# Variants of an Antibody Fv against a DUF6378 Domain-Containing Protein

R46 is the residue that gives this site its character: a basic side chain in a loop crowded with acids, with E43, E47, E51 and E52 close by in sequence. It belongs to the target, a DUF6378 domain-containing protein from Pseudomonadaceae. A greasy helical patch (M32, A35, V39) and a second acidic stretch (D92, E93) complete the surface.

Target sequence: MRAPDFLKAGLGHMQDRAVTYDKPQGERSMGMTVALANVLLAEKLREPLSEEDGWNFMELLKLVRSKQGEFKADNYEDRAAYAGLAGEAAFDERGPKAADQDCIFIEAAPPAGGRS

The binder is an antibody Fv, numbered sequentially along each chain rather than by an antibody scheme.

Starting design, heavy and light chains: VH: QVQLTESGPGLVAPSQSLSITCTVSGFRSLSGYYHWVRQPPGKGLEWLVVILSAGLAFYNSALKSRLSISKDNSKSQVFLKMNSLQTDDTAMYYCAREYSLYYWGQGTTLTVSS VL: DIELTQSPATLSVTPGDSVSLSCRASQSIKEKVHWYQQKSHESPRLLIKYASESMSGIPSRFSGSGSGTDFTLSINSVETEDFGMYFCQQDFSYIYTFGGGTKLEIK

In the starting model, light Y50, K32 and E53 gather around R46, the last through a salt bridge. Heavy L52, A54, L56 and F58 cover the helical patch, heavy Y33 and Y99 rest on P48, and heavy R28 pairs with D92. Throughout, structures and binding effects alike are computational inferences, not observations. Each variant is compared with the baseline, the best design so far. Every variant combines several replacements, so no single one can be given the credit or the blame.

## 1. Heavy F27Y and heavy Y99E

The predicted interaction between the target and the F27Y/Y99E variant suffers, and the baseline stands. In the baseline, heavy F27 makes a hydrogen bond to target K97 through its own backbone, while the ring of heavy Y99 lies against P48. The variant yields no pose reliable enough to show what replaces these contacts. One plausible cause is charge: the glutamate at 99 places an acid beside P48, whose neighbor is the acidic E47.

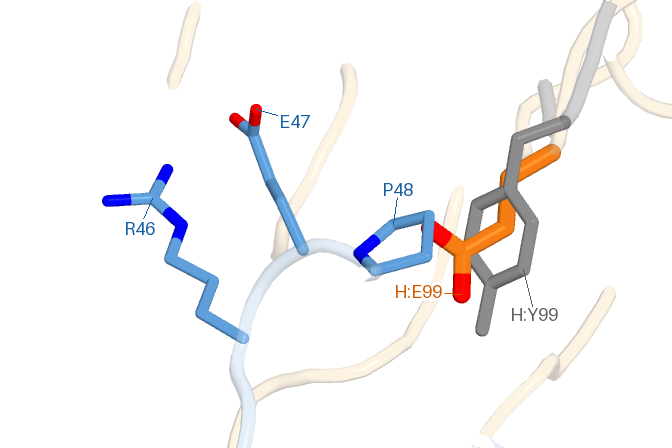
Close-up of heavy Y99E near target R46, E47 and P48, with the old side chain in gray, the new one in orange and the target's residues in blue. Throughout, dashed lines are the polar contacts of just the one model drawn; a bond that most other predictions lack is treated as absent in the text.

## 2. Light K49R and light Y50D

If K49R and Y50D were made, binding of this binder to the target would probably be compromised; neither is kept. Light Y50 hydrogen-bonds to the backbone of target R46 and covers both R46 and E47, whereas light K49 only grazes E47. No trustworthy pose shows the new contacts. Aspartate is much smaller than tyrosine, so it probably offers too little surface to cover R46 and E47.

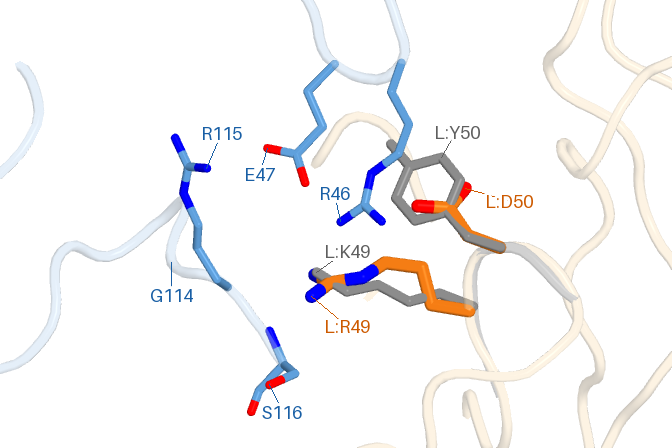
Close-up of light Y50D and K49R, with the variant laid onto the earlier design's pose, near target R46, E47, G114, R115 and S116.

## 3. Heavy S31Y and heavy Y33K

Binding-wise, the S31Y/Y33K variant is predicted to be impaired, and the baseline is unchanged. Heavy S31 has only a light touch on target D92 and E93, but heavy Y33 sits squarely on P48. The variant's placement is too uncertain to read contact by contact. Proline pairs well with aromatic rings, and lysine at 33 gives that up, which may account for part of the loss.

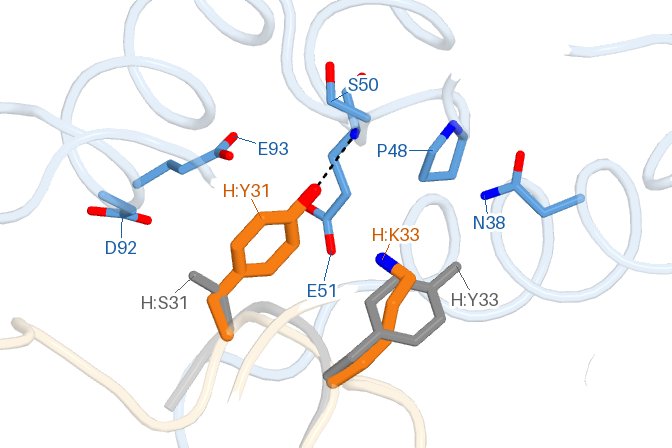
Close-up of heavy S31Y and Y33K near target N38, P48, S50, E51, D92 and E93.

## 4. Heavy S31N, heavy L52Q, heavy L56I and heavy F58G

The modelled interaction between the target and this four-replacement variant is essentially unaffected, so the baseline stays in place. Heavy Q52 still rests on target A35 and adds a hydrogen bond to its backbone. Heavy I56 touches A35 and L36 as well as M32, and N31 grazes E51 instead of D92 and E93. Glycine at 58 abandons V39. The whole pose shifts: heavy Y33 gains a hydrogen bond to N38, while light Y94 loses its contact there. The gains and losses may simply offset one another.

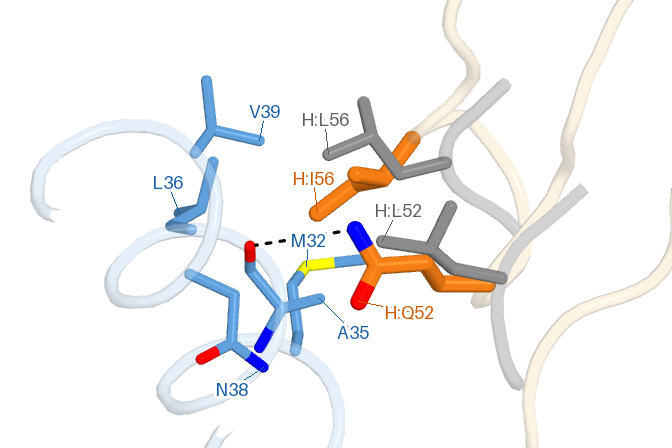
Close-up of heavy L56I and L52Q near target M32, A35, L36, N38 and V39.

## 5. Heavy S31N, heavy L56I, heavy Y99F and light Y94S

If these four replacements were made, binding of this binder to the target would probably be compromised, and none is carried forward. S31N and L56I also occur in the preceding variant, which holds level with the baseline. The new elements are heavy Y99F, at the residue resting on target P48, and light Y94S, at the residue covering N38 and V39. The model gives no dependable pose. Serine is small and polar, so it probably covers V39 poorly.

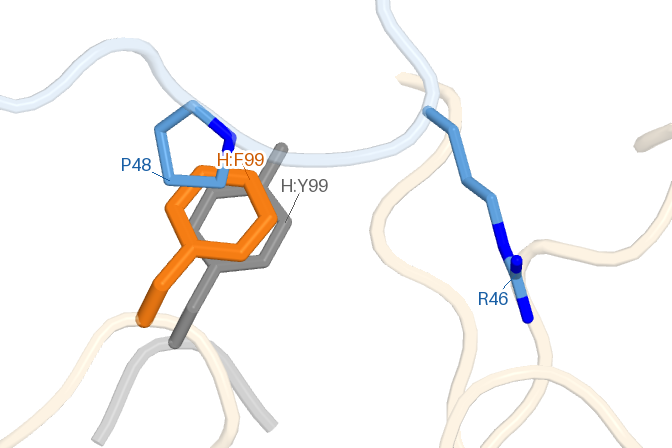
Close-up of heavy Y99F near target R46 and P48.

## 6. Heavy S29H, heavy F58I, heavy Y103L and light K49E

Binding-wise, this variant is predicted to be impaired, and the baseline remains. Heavy F58 rests on target V39; heavy S29 merely skims D92 and K97, light K49 skims E47, and heavy Y103 has no lasting contact with the target. The new arrangement cannot be modelled with confidence. Glutamate at light 49 sets an acid near the acidic E47, a likely source of repulsion.

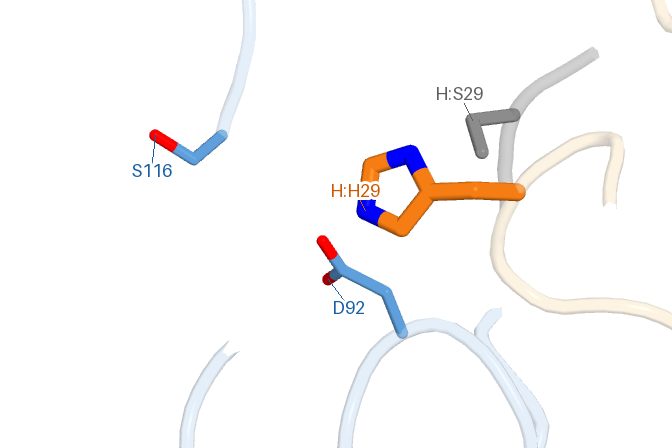
Close-up of heavy S29H near target D92 and S116.

## 7. Heavy L56V and light S56G

The predicted interaction between the target and the L56V/S56G variant suffers, and the baseline is retained. Heavy L56 lies on target M32, whereas light S56 meets nothing on the target in a lasting way. The variant's pose is unreliable. Valine is shorter than leucine, so it may cover less of M32.

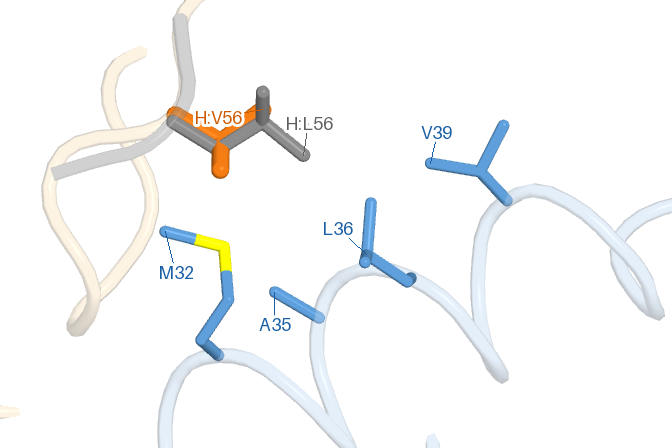
Close-up of heavy L56V near target M32, A35, L36 and V39.

## 8. Heavy S53Q and light M55E

If S53Q and M55E were made, binding of this binder to the target would probably be improved. Both are carried forward into a new baseline. Heavy S53 has no stable partner on the target, while Q53 lies against G31. Light position 55 is without lasting contact before and after. Glutamine's greater length plausibly lets it reach a surface that serine leaves open.

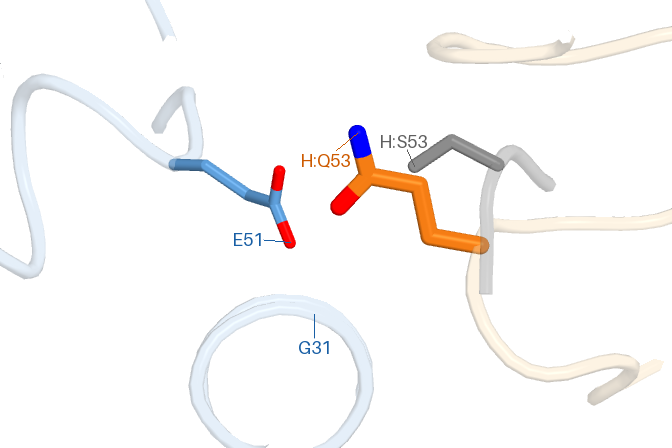
Close-up of heavy S53Q near target G31 and E51.

## 9. Heavy F27Y, heavy Y33W, light Y94L and light Y96R

Binding-wise, this variant is predicted to be improved, and all four replacements join the baseline. Heavy Y33 rests on target P48 and hydrogen-bonds to N38; W33 gives up the hydrogen bond but lies against both residues. Light Y94 covers N38 and V39, and L94 covers V39 and A42 instead. Heavy Y27 adds a faint touch on K97 to the one on E93, and light R96, like Y96, has no stable contact. Tryptophan's broad aromatic surface probably suits P48.

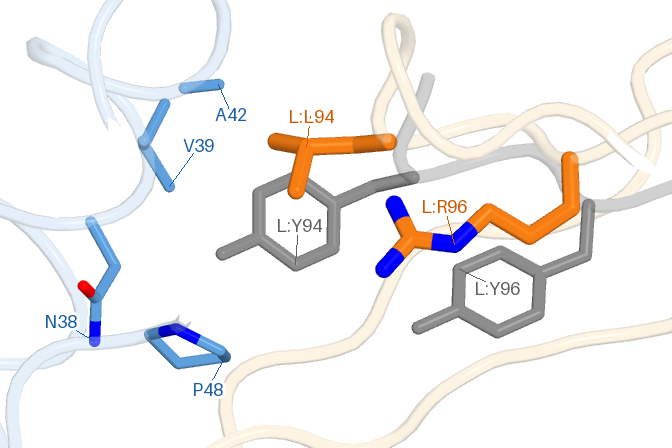
Close-up of light Y94L and Y96R near target N38, V39, A42 and P48.

## 10. Heavy L52I and heavy S100R

The modelled interaction between the target and the L52I/S100R variant benefits, and both replacements enter the baseline. The edited positions themselves change little: I52 covers target A35 just as L52 does, and R100 grazes E47 just as S100 does. The visible difference lies next door, where heavy Q53 now rests on A35 and hydrogen-bonds to N38. These added contacts may explain the gain.

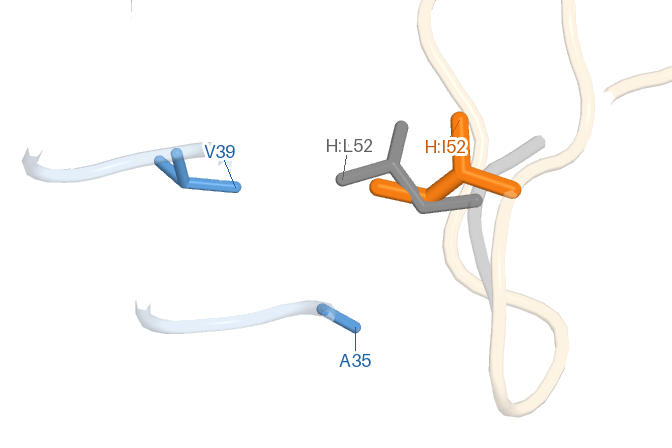
Close-up of heavy L52I near target A35 and V39.

## 11. Heavy Y27M and heavy R97Q

If Y27M and R97Q were made, binding of this binder to the target would probably be left about where it is; the baseline keeps Y27 and R97. Heavy Y27 lies on target E93 and R94, whereas M27 only brushes K97. Heavy R97 skims E93, and Q97 finds no lasting partner. Heavy Q53 also leaves G31. The contacts alone do not explain why these losses appear to cost so little.

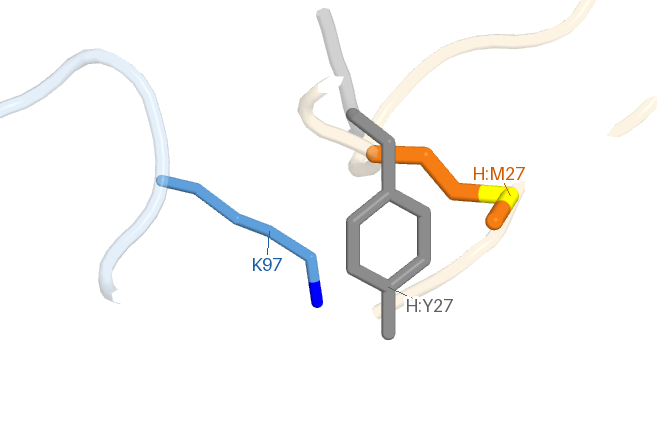
Close-up of heavy Y27M near target K97, with the old binder laid onto the new pose.

## 12. Heavy Y27W, heavy S31L, heavy Y99W and light K32V

Binding-wise, this variant is predicted to be severely impaired, and the baseline is kept. Some contacts grow: heavy W99 covers target L45, E47 and P48, R28 rests on G95, and R97 forms a salt bridge with E93. Others fade, as W27 and L31 only skim the acidic stretch and Q53 leaves G31. Light K32 loses its hydrogen bond to the backbone of L45. Valine's side chain cannot form hydrogen bonds, so this loss may weigh heavily.

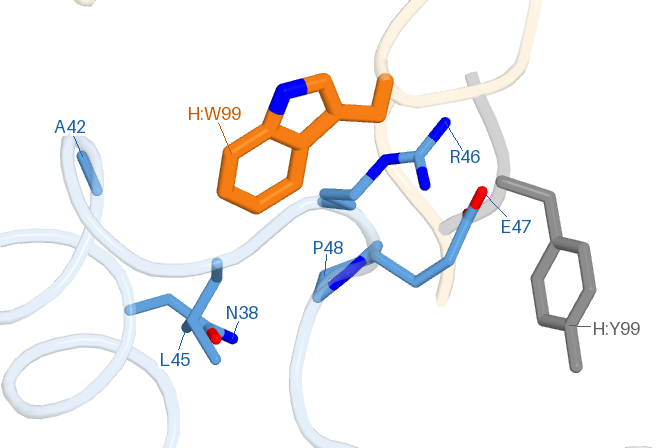
Close-up of heavy Y99W near target N38, A42, L45, R46, E47 and P48, with the old binder laid onto the new pose.

## 13. Heavy Q53I and heavy A54V

The predicted interaction between the target and the Q53I/A54V variant suffers, and the baseline holds. Heavy Q53 covers target G31, V34 and A35 and hydrogen-bonds to N38 and to the backbone of L49. I53 covers E27, M32 and A35 without either bond. V54 exchanges M32 for E27, which also draws in heavy K71 and N73. An isoleucine side chain is nonpolar and cannot replace glutamine's hydrogen bonds, a likely part of the cost.

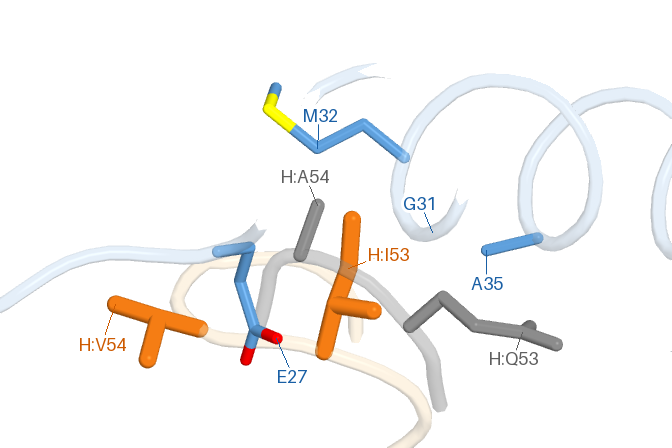
Close-up of heavy Q53I and A54V near target E27, G31, M32 and A35, with the old binder laid onto the new pose.

## 14. Heavy Y27F, heavy R28S, heavy Y99R and heavy R100K

If these four replacements were made, binding of this binder to the target would probably be almost untouched, and the baseline carries on without them. Yet the modelled contacts multiply. Heavy S28 engages target F91 and G95, R99 forms a salt bridge with E93 and lies on E47 and P48, and K100 pairs with E47. F27 keeps R94 but leaves E93. Why so many new contacts bring no predicted gain is not clear from the model.

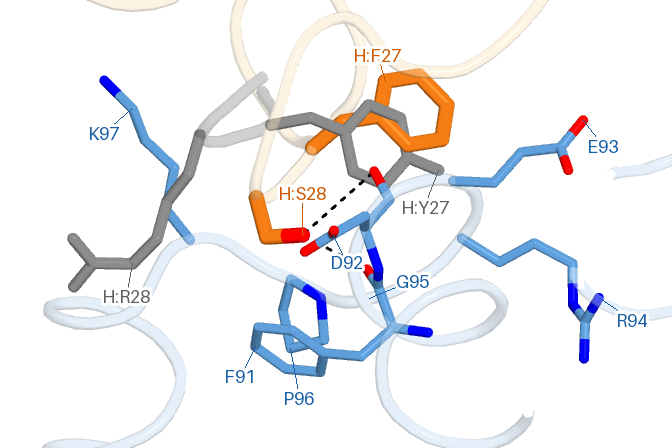
Close-up of heavy R28S and Y27F near target F91, D92, E93, R94, G95, P96 and K97.

## 15. Heavy Y27L, heavy S31D, light Y50S and light L94R

Binding-wise, this variant is predicted to be severely impaired, and nothing from it is kept. In the baseline, heavy Y27 and S31 rest on the target's E93, light Y50 holds R46, and light L94 covers V39 and A42. No credible pose shows what follows. Arginine at light 94 brings a charge to a nonpolar patch, probably a poor match.

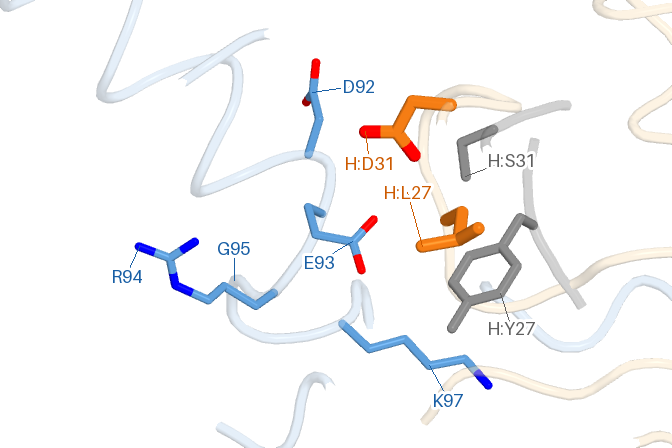
Close-up of heavy Y27L and S31D near target D92, E93, R94, G95 and K97.

## 16. Heavy S29D and light Y50N

The modelled interaction between the target and the S29D/Y50N variant suffers, and the baseline is retained. Heavy D29 settles on target D92 with a backbone-to-backbone hydrogen bond, but places one acid close to another. Light N50 still covers R46 but loses the hydrogen bond to its backbone. Light E31 gains a salt bridge with R46, and heavy Q53 leaves G31. Repulsion between the two aspartates is a likely contributor.

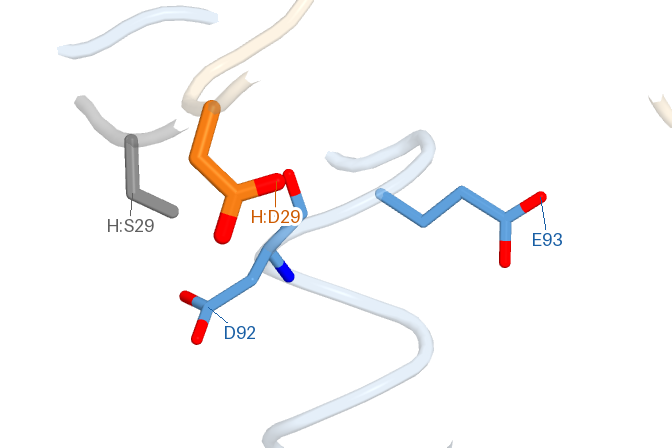
Close-up of heavy S29D near target D92 and E93.

## 17. Heavy S29N and heavy L101N

If S29N and L101N were made, binding of this binder to the target would probably be improved, and both pass into the baseline. Neither position explains this directly: N29 skims target D92 as S29 does, and position 101 has no lasting contact either way. The pose shifts, however. Heavy R97 now hydrogen-bonds to the backbone of E93, and Y99 both hydrogen-bonds to R94 and lies against it. These polar contacts may underlie the gain.

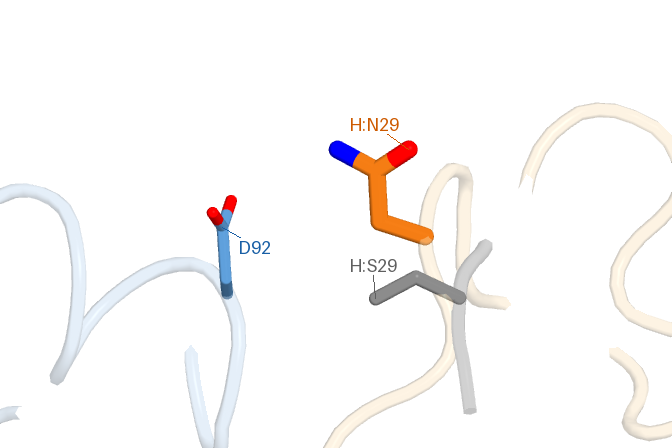
Close-up of heavy S29N near target D92.

## 18. Heavy G26F, heavy L56F, heavy Y99G and heavy N101R

Binding-wise, this variant is predicted to be impaired, and the baseline stands. Heavy F26 lies on target G95 and P96, where G26 only brushes K97 and A98, and F56 extends from M32 to A35 and L36. Heavy Y99, which holds E93 and R94, becomes a glycine that scarcely meets E93, and the pose shifts. Glycine has no side chain with which to keep those contacts, which may outweigh the added aromatic surface.

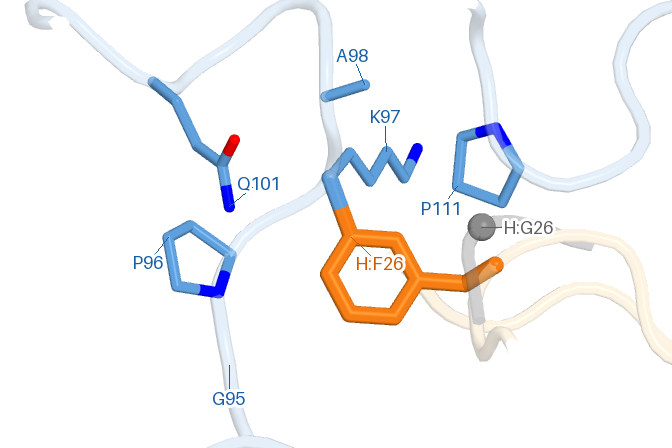
Close-up of heavy G26F near target G95, P96, K97, A98, Q101 and P111.

## The Final Design and What the Target Wants

The overall best design is the S29N/L101N variant, which also carries the replacements from variants 8, 9 and 10. It is predicted to bind far better than the starting design, with moderate confidence in its modelled interface.

Final design, heavy and light chains: VH: QVQLTESGPGLVAPSQSLSITCTVSGYRNLSGWYHWVRQPPGKGLEWLVVIIQAGLAFYNSALKSRLSISKDNSKSQVFLKMNSLQTDDTAMYYCAREYRNYYWGQGTTLTVSS VL: DIELTQSPATLSVTPGDSVSLSCRASQSIKEKVHWYQQKSHESPRLLIKYASESESGIPSRFSGSGSGTDFTLSINSVETEDFGMYFCQQDFSLIRTFGGGTKLEIK

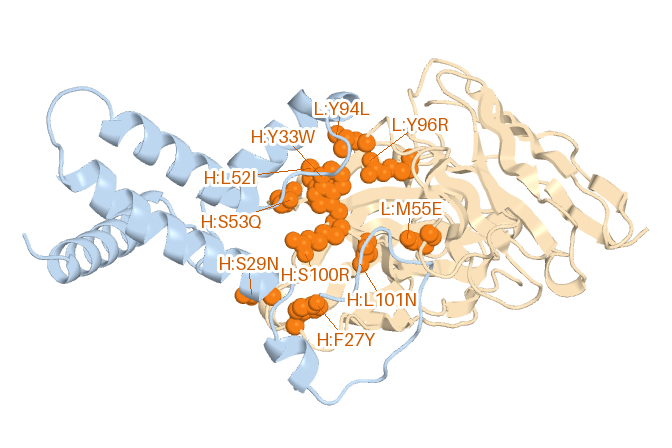
The whole final complex, with the target in pale blue, the binder in pale orange and the side chains that differ from the start as orange spheres.

The predictions favor a nonpolar heavy-chain surface over the target's helical patch: isoleucine or leucine at 52, alanine at 54 and leucine at 56 for M32 and A35. Valine and phenylalanine at 56 appear only in weaker variants, while isoleucine gives mixed results. Phenylalanine at 58 covers V39, but its importance is uncertain, since a variant with glycine there holds level. Glutamine at 53 appears valuable for combining contact with G31 and A35 with hydrogen bonds to N38 and L49.

Against P48, heavy 33 favors an aromatic residue, tryptophan or tyrosine, over lysine. Tyrosine at heavy 99 serves E93 and R94 in the final model; arginine is tolerated in one combination, while glutamate, phenylalanine, tryptophan and glycine all occur in weaker ones. Near D92, heavy 29 favors a small neutral polar residue, serine or asparagine, and added acids look unwise. Heavy 27 is more forgiving, as phenylalanine and methionine both occur in variants level with the baseline.

On the light chain, the predictions favor tyrosine at 50 and glutamate at 53 for R46, and lysine at 32 for R46 and the backbone of L45. Every variant that shrinks Y50 falls behind, though always alongside other replacements. Leucine at 94 suits V39 and A42, where serine and arginine accompany losses. Because replacements always arrive together, these are preferences to test one at a time, not settled rules.